# Side-chain substitutions in a minibinder against a thioredoxin domain-containing protein

The target is a thioredoxin domain-containing protein from an unclassified Candidatus Tectomicrobia organism, and its sequence may represent just one domain. The site combines exposed aromatic and arginine side chains, many of them in loops, with neighbouring patches of helix and strand.

Target sequence: MTVWTFQKTAVFGAALLACLLGLKPPAGAAEPRFHVLQTVPPGTPPLADFTFPDLGGKPRRLSEWRGKVVLLAFFATWCPLCNEEMPRLSKLQKRYEARGFSVLAVSIDRVGAGPVGWWARERGLAYPILQDSSFSSRATHGVRFVPTLYLLGREMRPAARAVGSVDWEGKEASGLIERLLAPALAARREGGP

Starting 63-residue binder: MYEYDWPPEQYDQAKEHYEKMADKVEKISDDDYIFYFDFGDEGTAKVILRYGDNLHVEYEPKN

Folding the sequences together gives this model.
């Protein structure tokens, strides 16, 4: 279900939007968040490889993470949703990393590694961060809005594409991660066409 | 609303990004803009950018 912070648009009428937003969350539930989460058809080719420097300037390729389930997250330091979402991915990394999961973050900022590194340290980010300073991922990975995320299987095949504030610990999203981590995926394929 | 320091270089980067990526751009004043993103069946997002203020995102789901 796609929701986010309260809207103040007078054009849609306070009664219409406020009533809809006020009726949805149960007491004590997380506030509604903007998100798009779309599963990707099986058999979709691997995501295009790339090479970007890490915060130390070392070139890193996406294919270095082959064999892991990867949550590839494109973000920017000027993105207010990213301020909330990128720290939550550290929790996800810690939960799954022993099972062959990694967050891999790519900054689209046009600044050097210093400002991005400072931003990341202030937020306690605990996963690899690369820099796409030329924003080549606009064309190669369809990045229009940040955060944009791809959930990749161990062969770098996308299983899902996400935009905004997805609850990766929620039933739908965590179920996708669990399916990709499970060794039984190969056994299931042997049973069918 | 998300709140943090909004240095001028971040305003310039955000403005440049949204001018290029949004489906529609509405200039409200010299320094204030609304950028519209249409996600089809998933709904629409508005990004409201004001110089010296936090960037604000409004989302209208389809259902």
């Amino acid at each position: 279900m796609t929701v986010w912070t309260f809207q103040k648009t007078a054009v849609f009428g306070a009664a219409l939007l406020a009533c809809l937003l006020g009726l949805k969350p149960p007491a004590g539930a997380a506030e509604p968040r903007f998100h798009v989460l779309q599963t990707v058809p099986p058999g979709t080719p691997p995501l295009a490889d790339f090479t970007f420097p890490d915060l130390g300037g070392k070139p890193r390729r996406l294919s270095e993470w082959r064999g892991k389930v990867v949550l590839l997250a494109f973000f920017a330091t000027w993105c207010p949703l990213c301020n909330e979402e990128m720290p939550r991915l550290s929790k996800l990394q810690k939960r799954y990393e022993a099972r062959g999961f990694s967050v891999l973050a790519v900054s689209i900022d046009r600044v050097g590694a210093g400002p991005v590194g400072w931003w990341a340290r202030e937020r306690g980010l605990a996963y690899p961060i690369l820099q796409d300073s030329s924003f080549s991922s606009r064309a190669t990975h369809g990045v229009r809005f940040v955060p944009t995320l791809y959930l990749l299987g161990r062969e770098m095949r996308p299983a899902a594409r996400a935009v905004g504030s997805v609850d990766w610990e929620g039933k739908e999203a965590s179920g996708l991660i669990e399916r990709l981590l499970a060794p039984a995926l190969a056994a299931r394929r042997e049973g069918g066409p | 609303m998300y709140e943090y320091d909004w240095p001028p270089e971040q305003y310039d980067q955000a403005k440049e990004h949204y001018e290029k990526m949004a489906d529609k751009v509405e200039k409200i004043s010299d320094d204030d803009y609304i950028f519209y993103f249409d996600f089809g069946d998933e709904g629409t997002a508005k990004v409201i950018l004001r110089y010296g203020d936090n960037l604000h995102v409004e989302y209208e789901p389809k259902n």

The binder's helix initially lies against target W78, while its strands meet target F34, V36, P80 and F145. Its E16 and D23 form salt bridges with target R110 and R144, respectively. All structures are computed, and every effect comes from comparing predicted interfaces, with nothing measured. Each mutant is made from and judged against the best design so far, the incumbent. Substitutions always refer to the binder.

## Y18R/D38R/E42H

This mutant is a poorer predicted binder than the starting design. Y18 originally rests against target W78 and E42 against target V36, while D38 has no stable partner. The mutant cannot be placed reliably, but its added positive charge may suit an arginine-rich site badly.

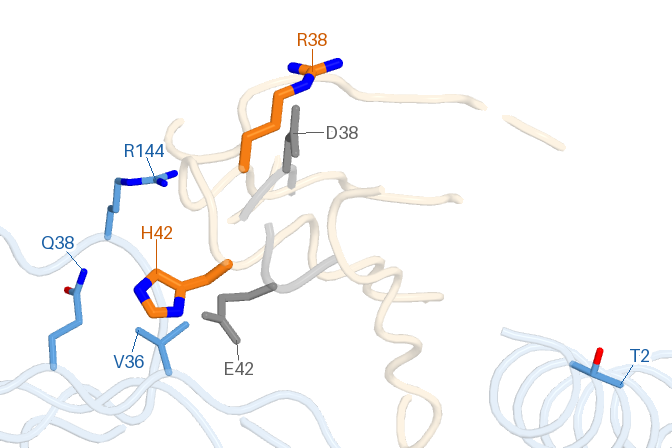
E42H and D38R near target V36, Q38 and R144, with old side chains gray, new ones orange and target residues blue. Here and below, any dashes link polar atoms that lie close in one sampled model; the discussion ignores those that don't recur across predictions.

## D23S/E42F/L55I

These substitutions are predicted to weaken binding, and the model finds no convincing arrangement. Serine cannot reproduce the salt bridge from D23 to target R144, which is one possible cause. The side chains touching target V36 and P80 also change.

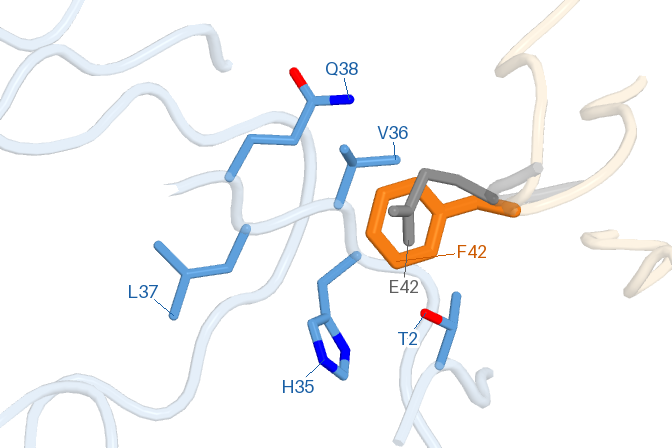
E42F overlaid on the earlier pose, near target H35, V36 and Q38.

## Y2F/E42D/K46Q/P61R

The mutant comes out level with the incumbent in the prediction and is not kept. F2 reaches target E84, and D42 retains the contact with target V36 while hydrogen bonding to target Q38. Neither Q46 nor R61 engages the target steadily. New contacts alone evidently need not improve a design.

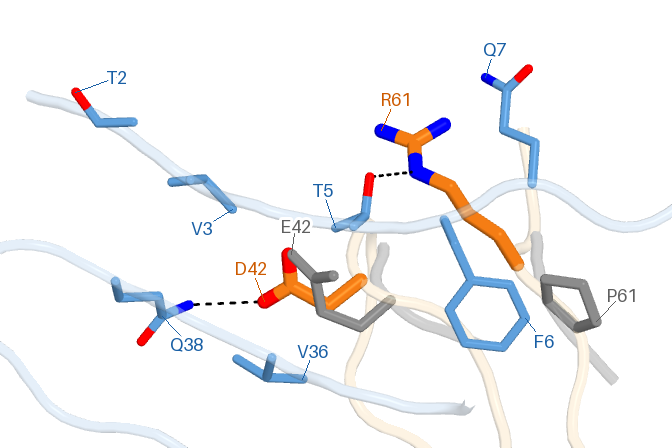
E42D and P61R with target Q7, V36 and Q38.

## Y4W/W6Y/D23S

This combination scores below the incumbent and has no dependable pose. It enlarges Y4, which only grazes the target, shrinks the ring that W6 lays against target W78, and again removes the salt bridge to target R144. Any of these could contribute.

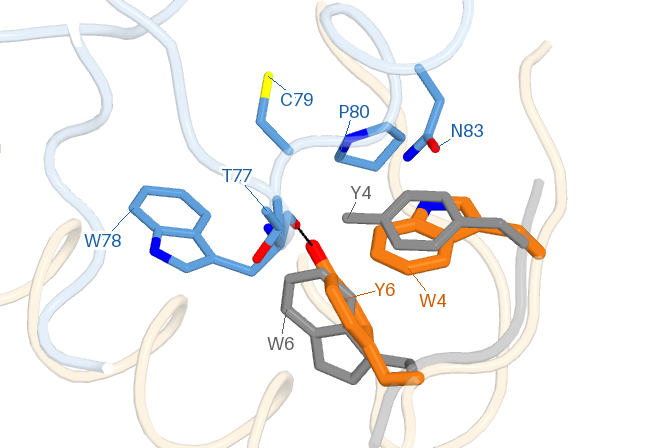
Y4W and W6Y beside target T77, W78, P80 and N83.

## D23N/F39Q

The pair is predicted to diminish binding, leaving the binder's placement uncertain. In the incumbent, F39 sits among target F34, V36, F145 and V163, a nonpolar patch that probably suits glutamine poorly. Asparagine, meanwhile, keeps roughly the shape of D23 but lacks its charge.

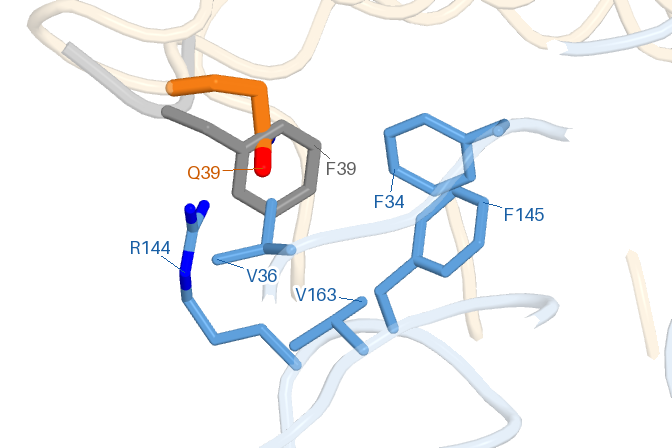
F39Q overlaid on the earlier pose, among target F34, V36, F145 and V163.

## M1Q/M21E/A22S/V57I

This mutant is predicted to strengthen binding and becomes the incumbent. Like the methionine it replaces, E21 lies against target R138 and R144 and hydrogen bonds to R144 through its backbone. It adds a salt bridge to target R138 and contact with target F135. Where V57 only brushes target F145, I57 sits against both it and target L81. Q1 and S22 make little or no contact, so the new charge pair and fuller nonpolar packing are the likeliest contributors.

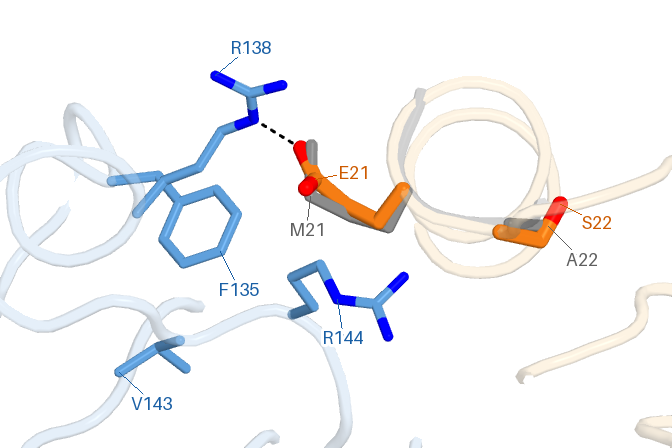
M21E and A22S with target F135, R138 and R144.

## Q10D/Q13R/A14Q/E21D

The mutant falls far behind in the prediction, with no trustworthy pose. Q10, Q13 and A14 all line target W78 in the incumbent, so much of that surface changes at once. R13 could also be repelled by target R110, and the shorter D21 may struggle to reach target R138.

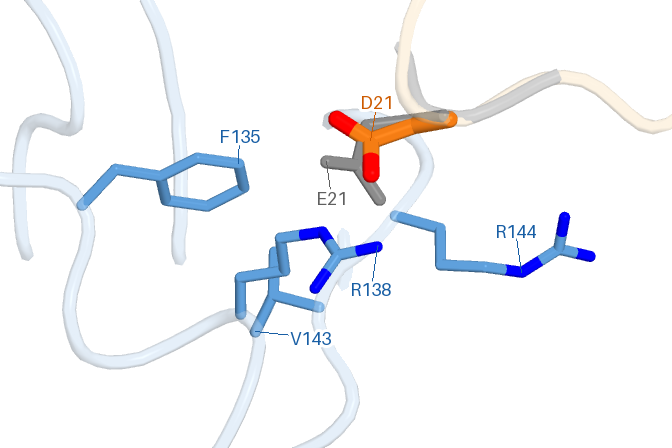
E21D overlaid on the earlier pose, near target F135, R138 and R144.

## Q10E/A45I/L55T

These substitutions give a better predicted binder and are carried forward. E10 stays against target W78 but loses the hydrogen bond to target T77, and T55 gives up leucine's contact with target P80. Position 45 trades target F34 for target F145, which isoleucine's larger nonpolar surface may suit. As the pose shifts, the backbone of D38 hydrogen bonds to target R144, while F39 leaves target F34 and F145. The gain cannot be assigned to any one change.

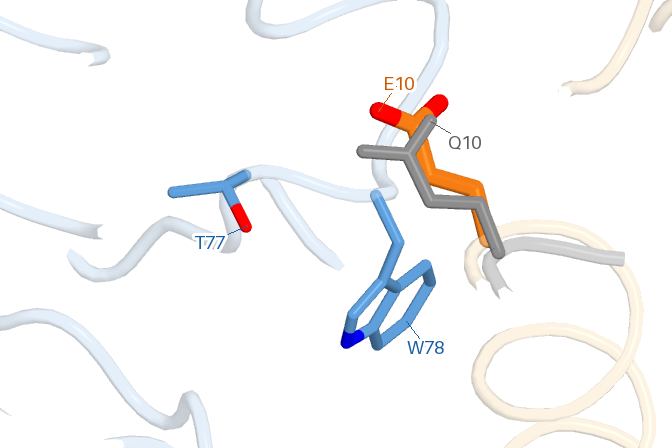
Q10E beside target T77 and W78, with the old binder overlaid on the new pose.

## Y4W/E58R/Y59R

Predicted binding weakens, and the binder adopts a different pose. W4 keeps tyrosine's contact with target P80 and adds target L81, but neither arginine finds a steady partner. Y59 covers target F34, H35 and V36 in the incumbent, so losing its ring plausibly outweighs anything tryptophan offers.

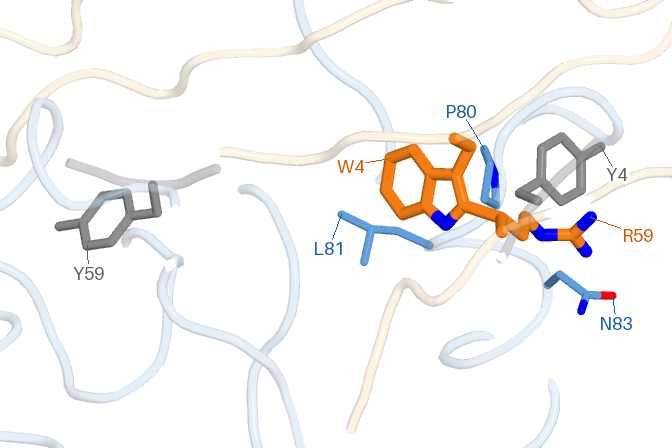
Y59R and Y4W, with target P80, L81 and N83 drawn and the old binder overlaid on the new pose.

## A14Q/H17F/E60F

This mutant scores above the incumbent and replaces it. Q14 extends alanine's contact with target W78 to target P80 and hydrogen bonds to the W78 backbone. F17 forfeits histidine's hydrogen bond to the target R144 backbone, but nestles among target W78, I108, F135, R144 and F145. This largely nonpolar pocket probably favors phenylalanine. F60 makes no lasting contact, while elsewhere F39 regains target F145 and E42 pairs with target R161. A14Q also appears in an earlier mutant that scores far lower, showing how little a combination reveals about one substitution.

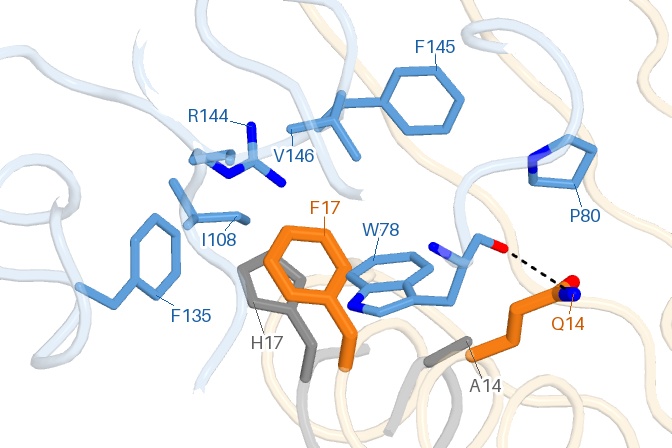
H17F and A14Q among target W78, P80, I108, F135, R144 and F145.

## E10D/E21Q/D53E/T55G

The combination is predicted to diminish binding sharply. Q21 still hydrogen bonds to target R138 but cannot form a salt bridge, which suggests that charge matters here. G55 nearly loses target P80, which T55 touches in the incumbent's current pose. D10 stays against target W78, and position 53 remains unengaged. F39 also leaves target R144 and F145, so the cost may be shared.

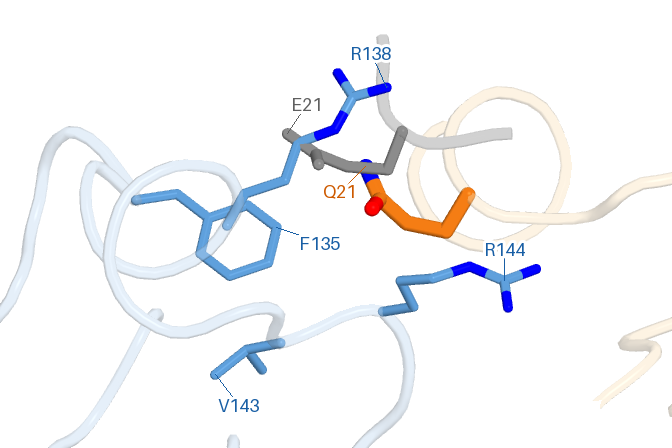
E21Q with target F135, R138 and R144.

## E10K/I57A

This pair comes out behind in the prediction. K10 still lies against target W78 despite the reversed charge. A57, however, touches only target F34, abandoning isoleucine's contacts with target P80, L81 and F145, and F39 slips away from target R144 and F145. Lost nonpolar packing is the more apparent explanation.

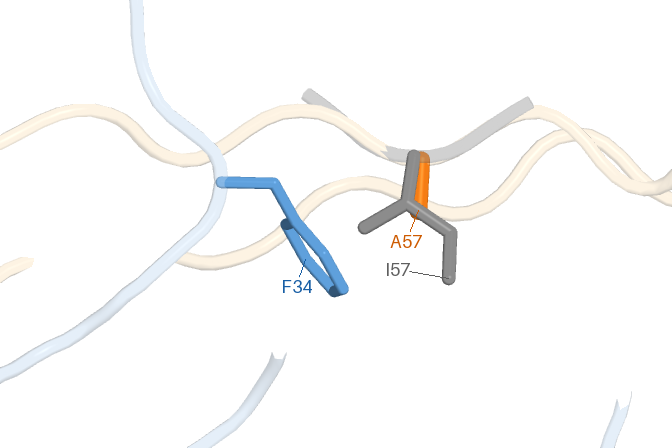
I57A near target F34, with the old binder overlaid on the new pose.

## E10K/F37P/F39Y

The mutant is a much poorer predicted binder and cannot be positioned with confidence. Besides reversing the charge at position 10, it alters F37 and F39, which both lie against target F145. Proline removes a ring contact and may disrupt the strand, while tyrosine brings a hydroxyl toward a mostly nonpolar surface.

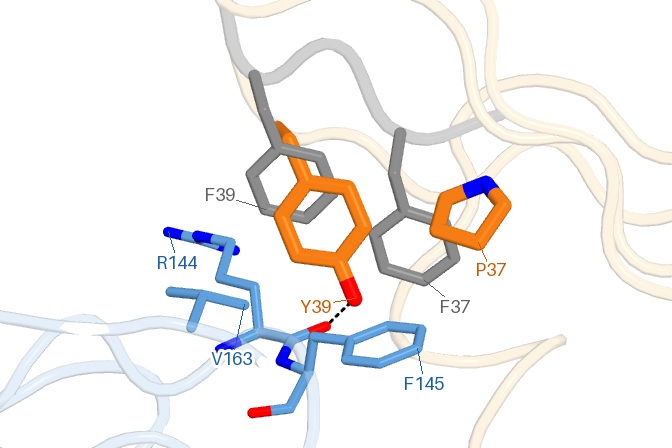
F39Y and F37P near target R144, F145 and V163.

## E42R/R50L/N54K

These substitutions score below the incumbent. E42 has a salt bridge to target R161 and a backbone hydrogen bond to target H35, whereas R42 only leans on target Q38. Positions 50 and 54 stay disengaged. In the shifted pose, E21 loses its backbone bond to target R144 and F39 loses target F145, which may matter more than the local change.

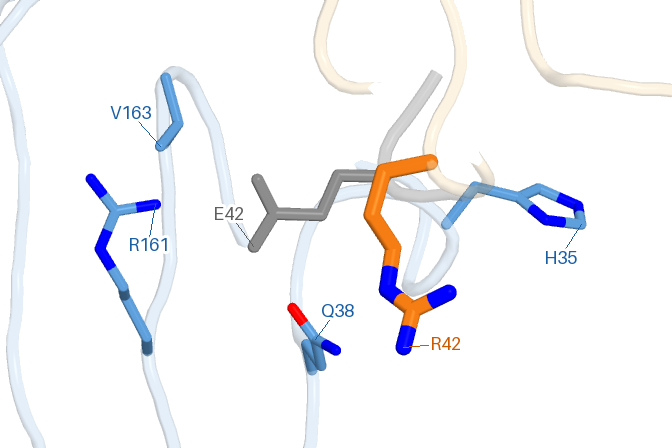
E42R with target H35, Q38 and R161.

## F37V/E42Y/D53F/P61G

Binding is predicted to weaken. V37 touches target R144 instead of target F145, possibly a poor exchange for ring-to-ring packing. Y42 trades target H35 and R161 for target V36 and Q38, G61 loses proline's contact with target R33, and F53 finds no partner. I57 also parts from target P80.

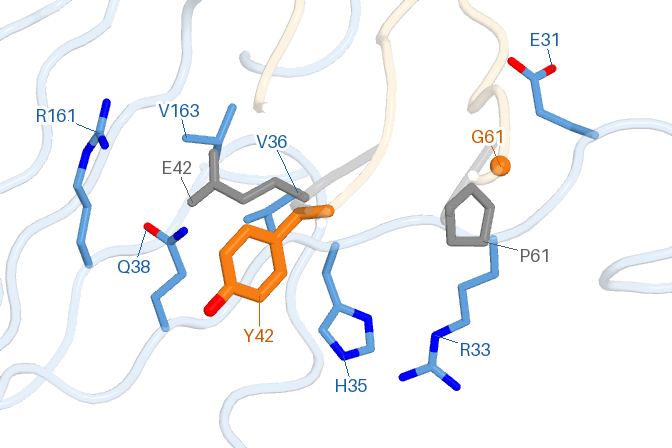
E42Y and P61G near target R33, H35, V36, Q38 and R161.

## W6T/E42I

The pair is predicted to boost binding and is retained. W6 no longer touches the target steadily in the incumbent, and neither does T6. I42 rests on target Q38 and gives up target H35 and R161, so that salt bridge appears dispensable. These local contacts do not explain the gain. It may come from the shifted pose, in which Y2 settles against target P80 and L81 and hydrogen bonds to the P80 backbone, although I57 loses target F145.

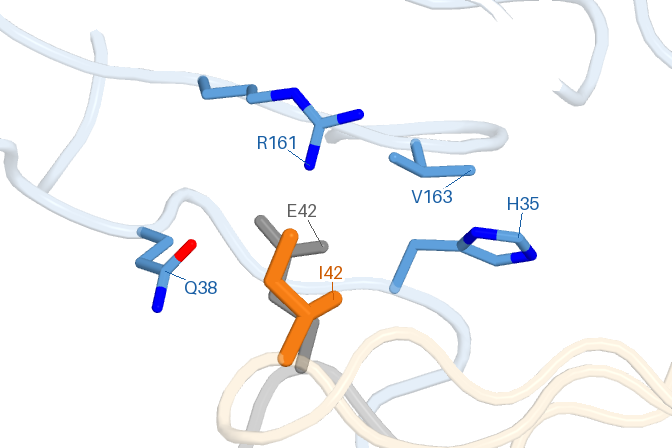
E42I with target H35, Q38 and R161.

## Y4F/E21K/I45W

This mutant scores far below the incumbent, and its pose is unresolved. F4 lacks the hydroxyl with which Y4 probably hydrogen bonds to target N83. K21 puts a positive charge where glutamate pairs with target R138, and W45 may crowd target F145, which isoleucine already touches.

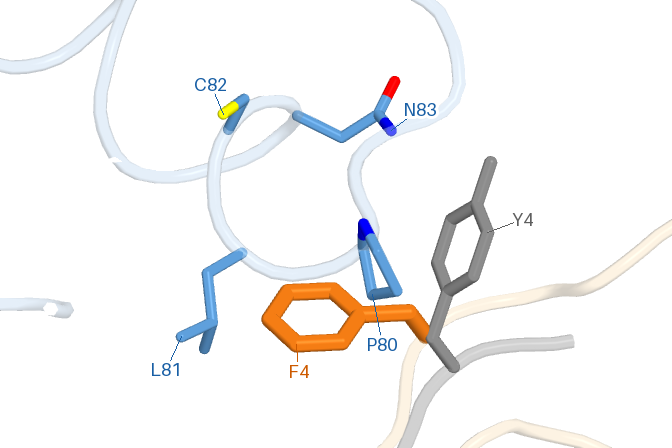
Y4F overlaid on the earlier pose, near target P80, L81 and N83.

## F37Y/D38L/V47R/I57M

Predicted binding drops steeply, and no reliable complex emerges. F37 and V47 both meet target F145 in the incumbent, so a new hydroxyl and especially a charged arginine may fit badly there. D38 binds target R144 through its backbone, and I57 covers target F34, P80 and L81. The effects of replacing them cannot be separated from the rest.

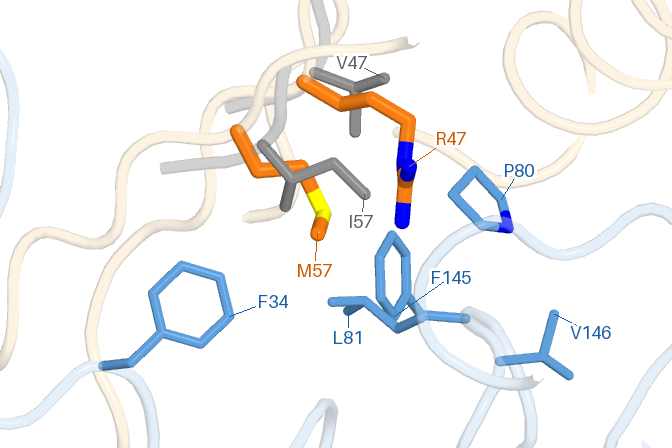
I57M and V47R overlaid on the earlier pose, near target F34, P80, L81 and F145.

## The resulting design

The best design is the W6T/E42I mutant, which also carries M1Q/M21E/A22S/V57I, Q10E/A45I/L55T and A14Q/H17F/E60F. It is a far better predicted binder than the start, and its interface is modelled with confidence.

Final sequence: QYEYDTPPEEYDQQKEFYEKESDKVEKISDDDYIFYFDFGDIGTIKVILRYGDNTHIEYFPKN

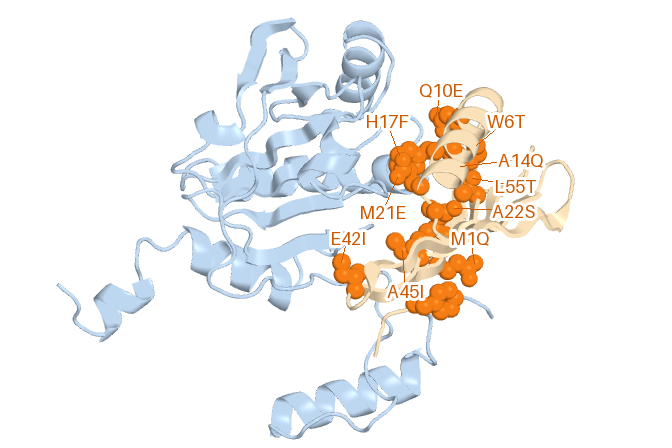
The whole final complex, with the target pale blue, the binder pale orange and side chains that differ from the start as orange spheres.

## What the target wants from a binder

Since no substitution is tested alone, these preferences are inferences. The predictions favor a nonpolar core around target F145, made from binder F17, Y18, F37, F39, I45 and V47. F17 also reaches target W78, which binder E10, Q13 and Q14 flank, with Q14 bonding to its backbone.

Around this core, the predictions favor acids facing the target's arginines: binder E16 for R110, E21 for R138 and D23 for R144. Target P80 and L81 suit binder Y2 and I57, target N83 suits the hydrogen bonding of binder Y4, and target F34 and V36 suit a ring at binder position 59. Binder position 42 needs no charge, and isoleucine serves there.

The changes to avoid, judging by the lower-scoring mutants, are neutralizing binder position 21 or 23, shortening or reversing the acid at 21, shrinking I57, and putting polar groups or proline in place of the nonpolar strand residues around target F145.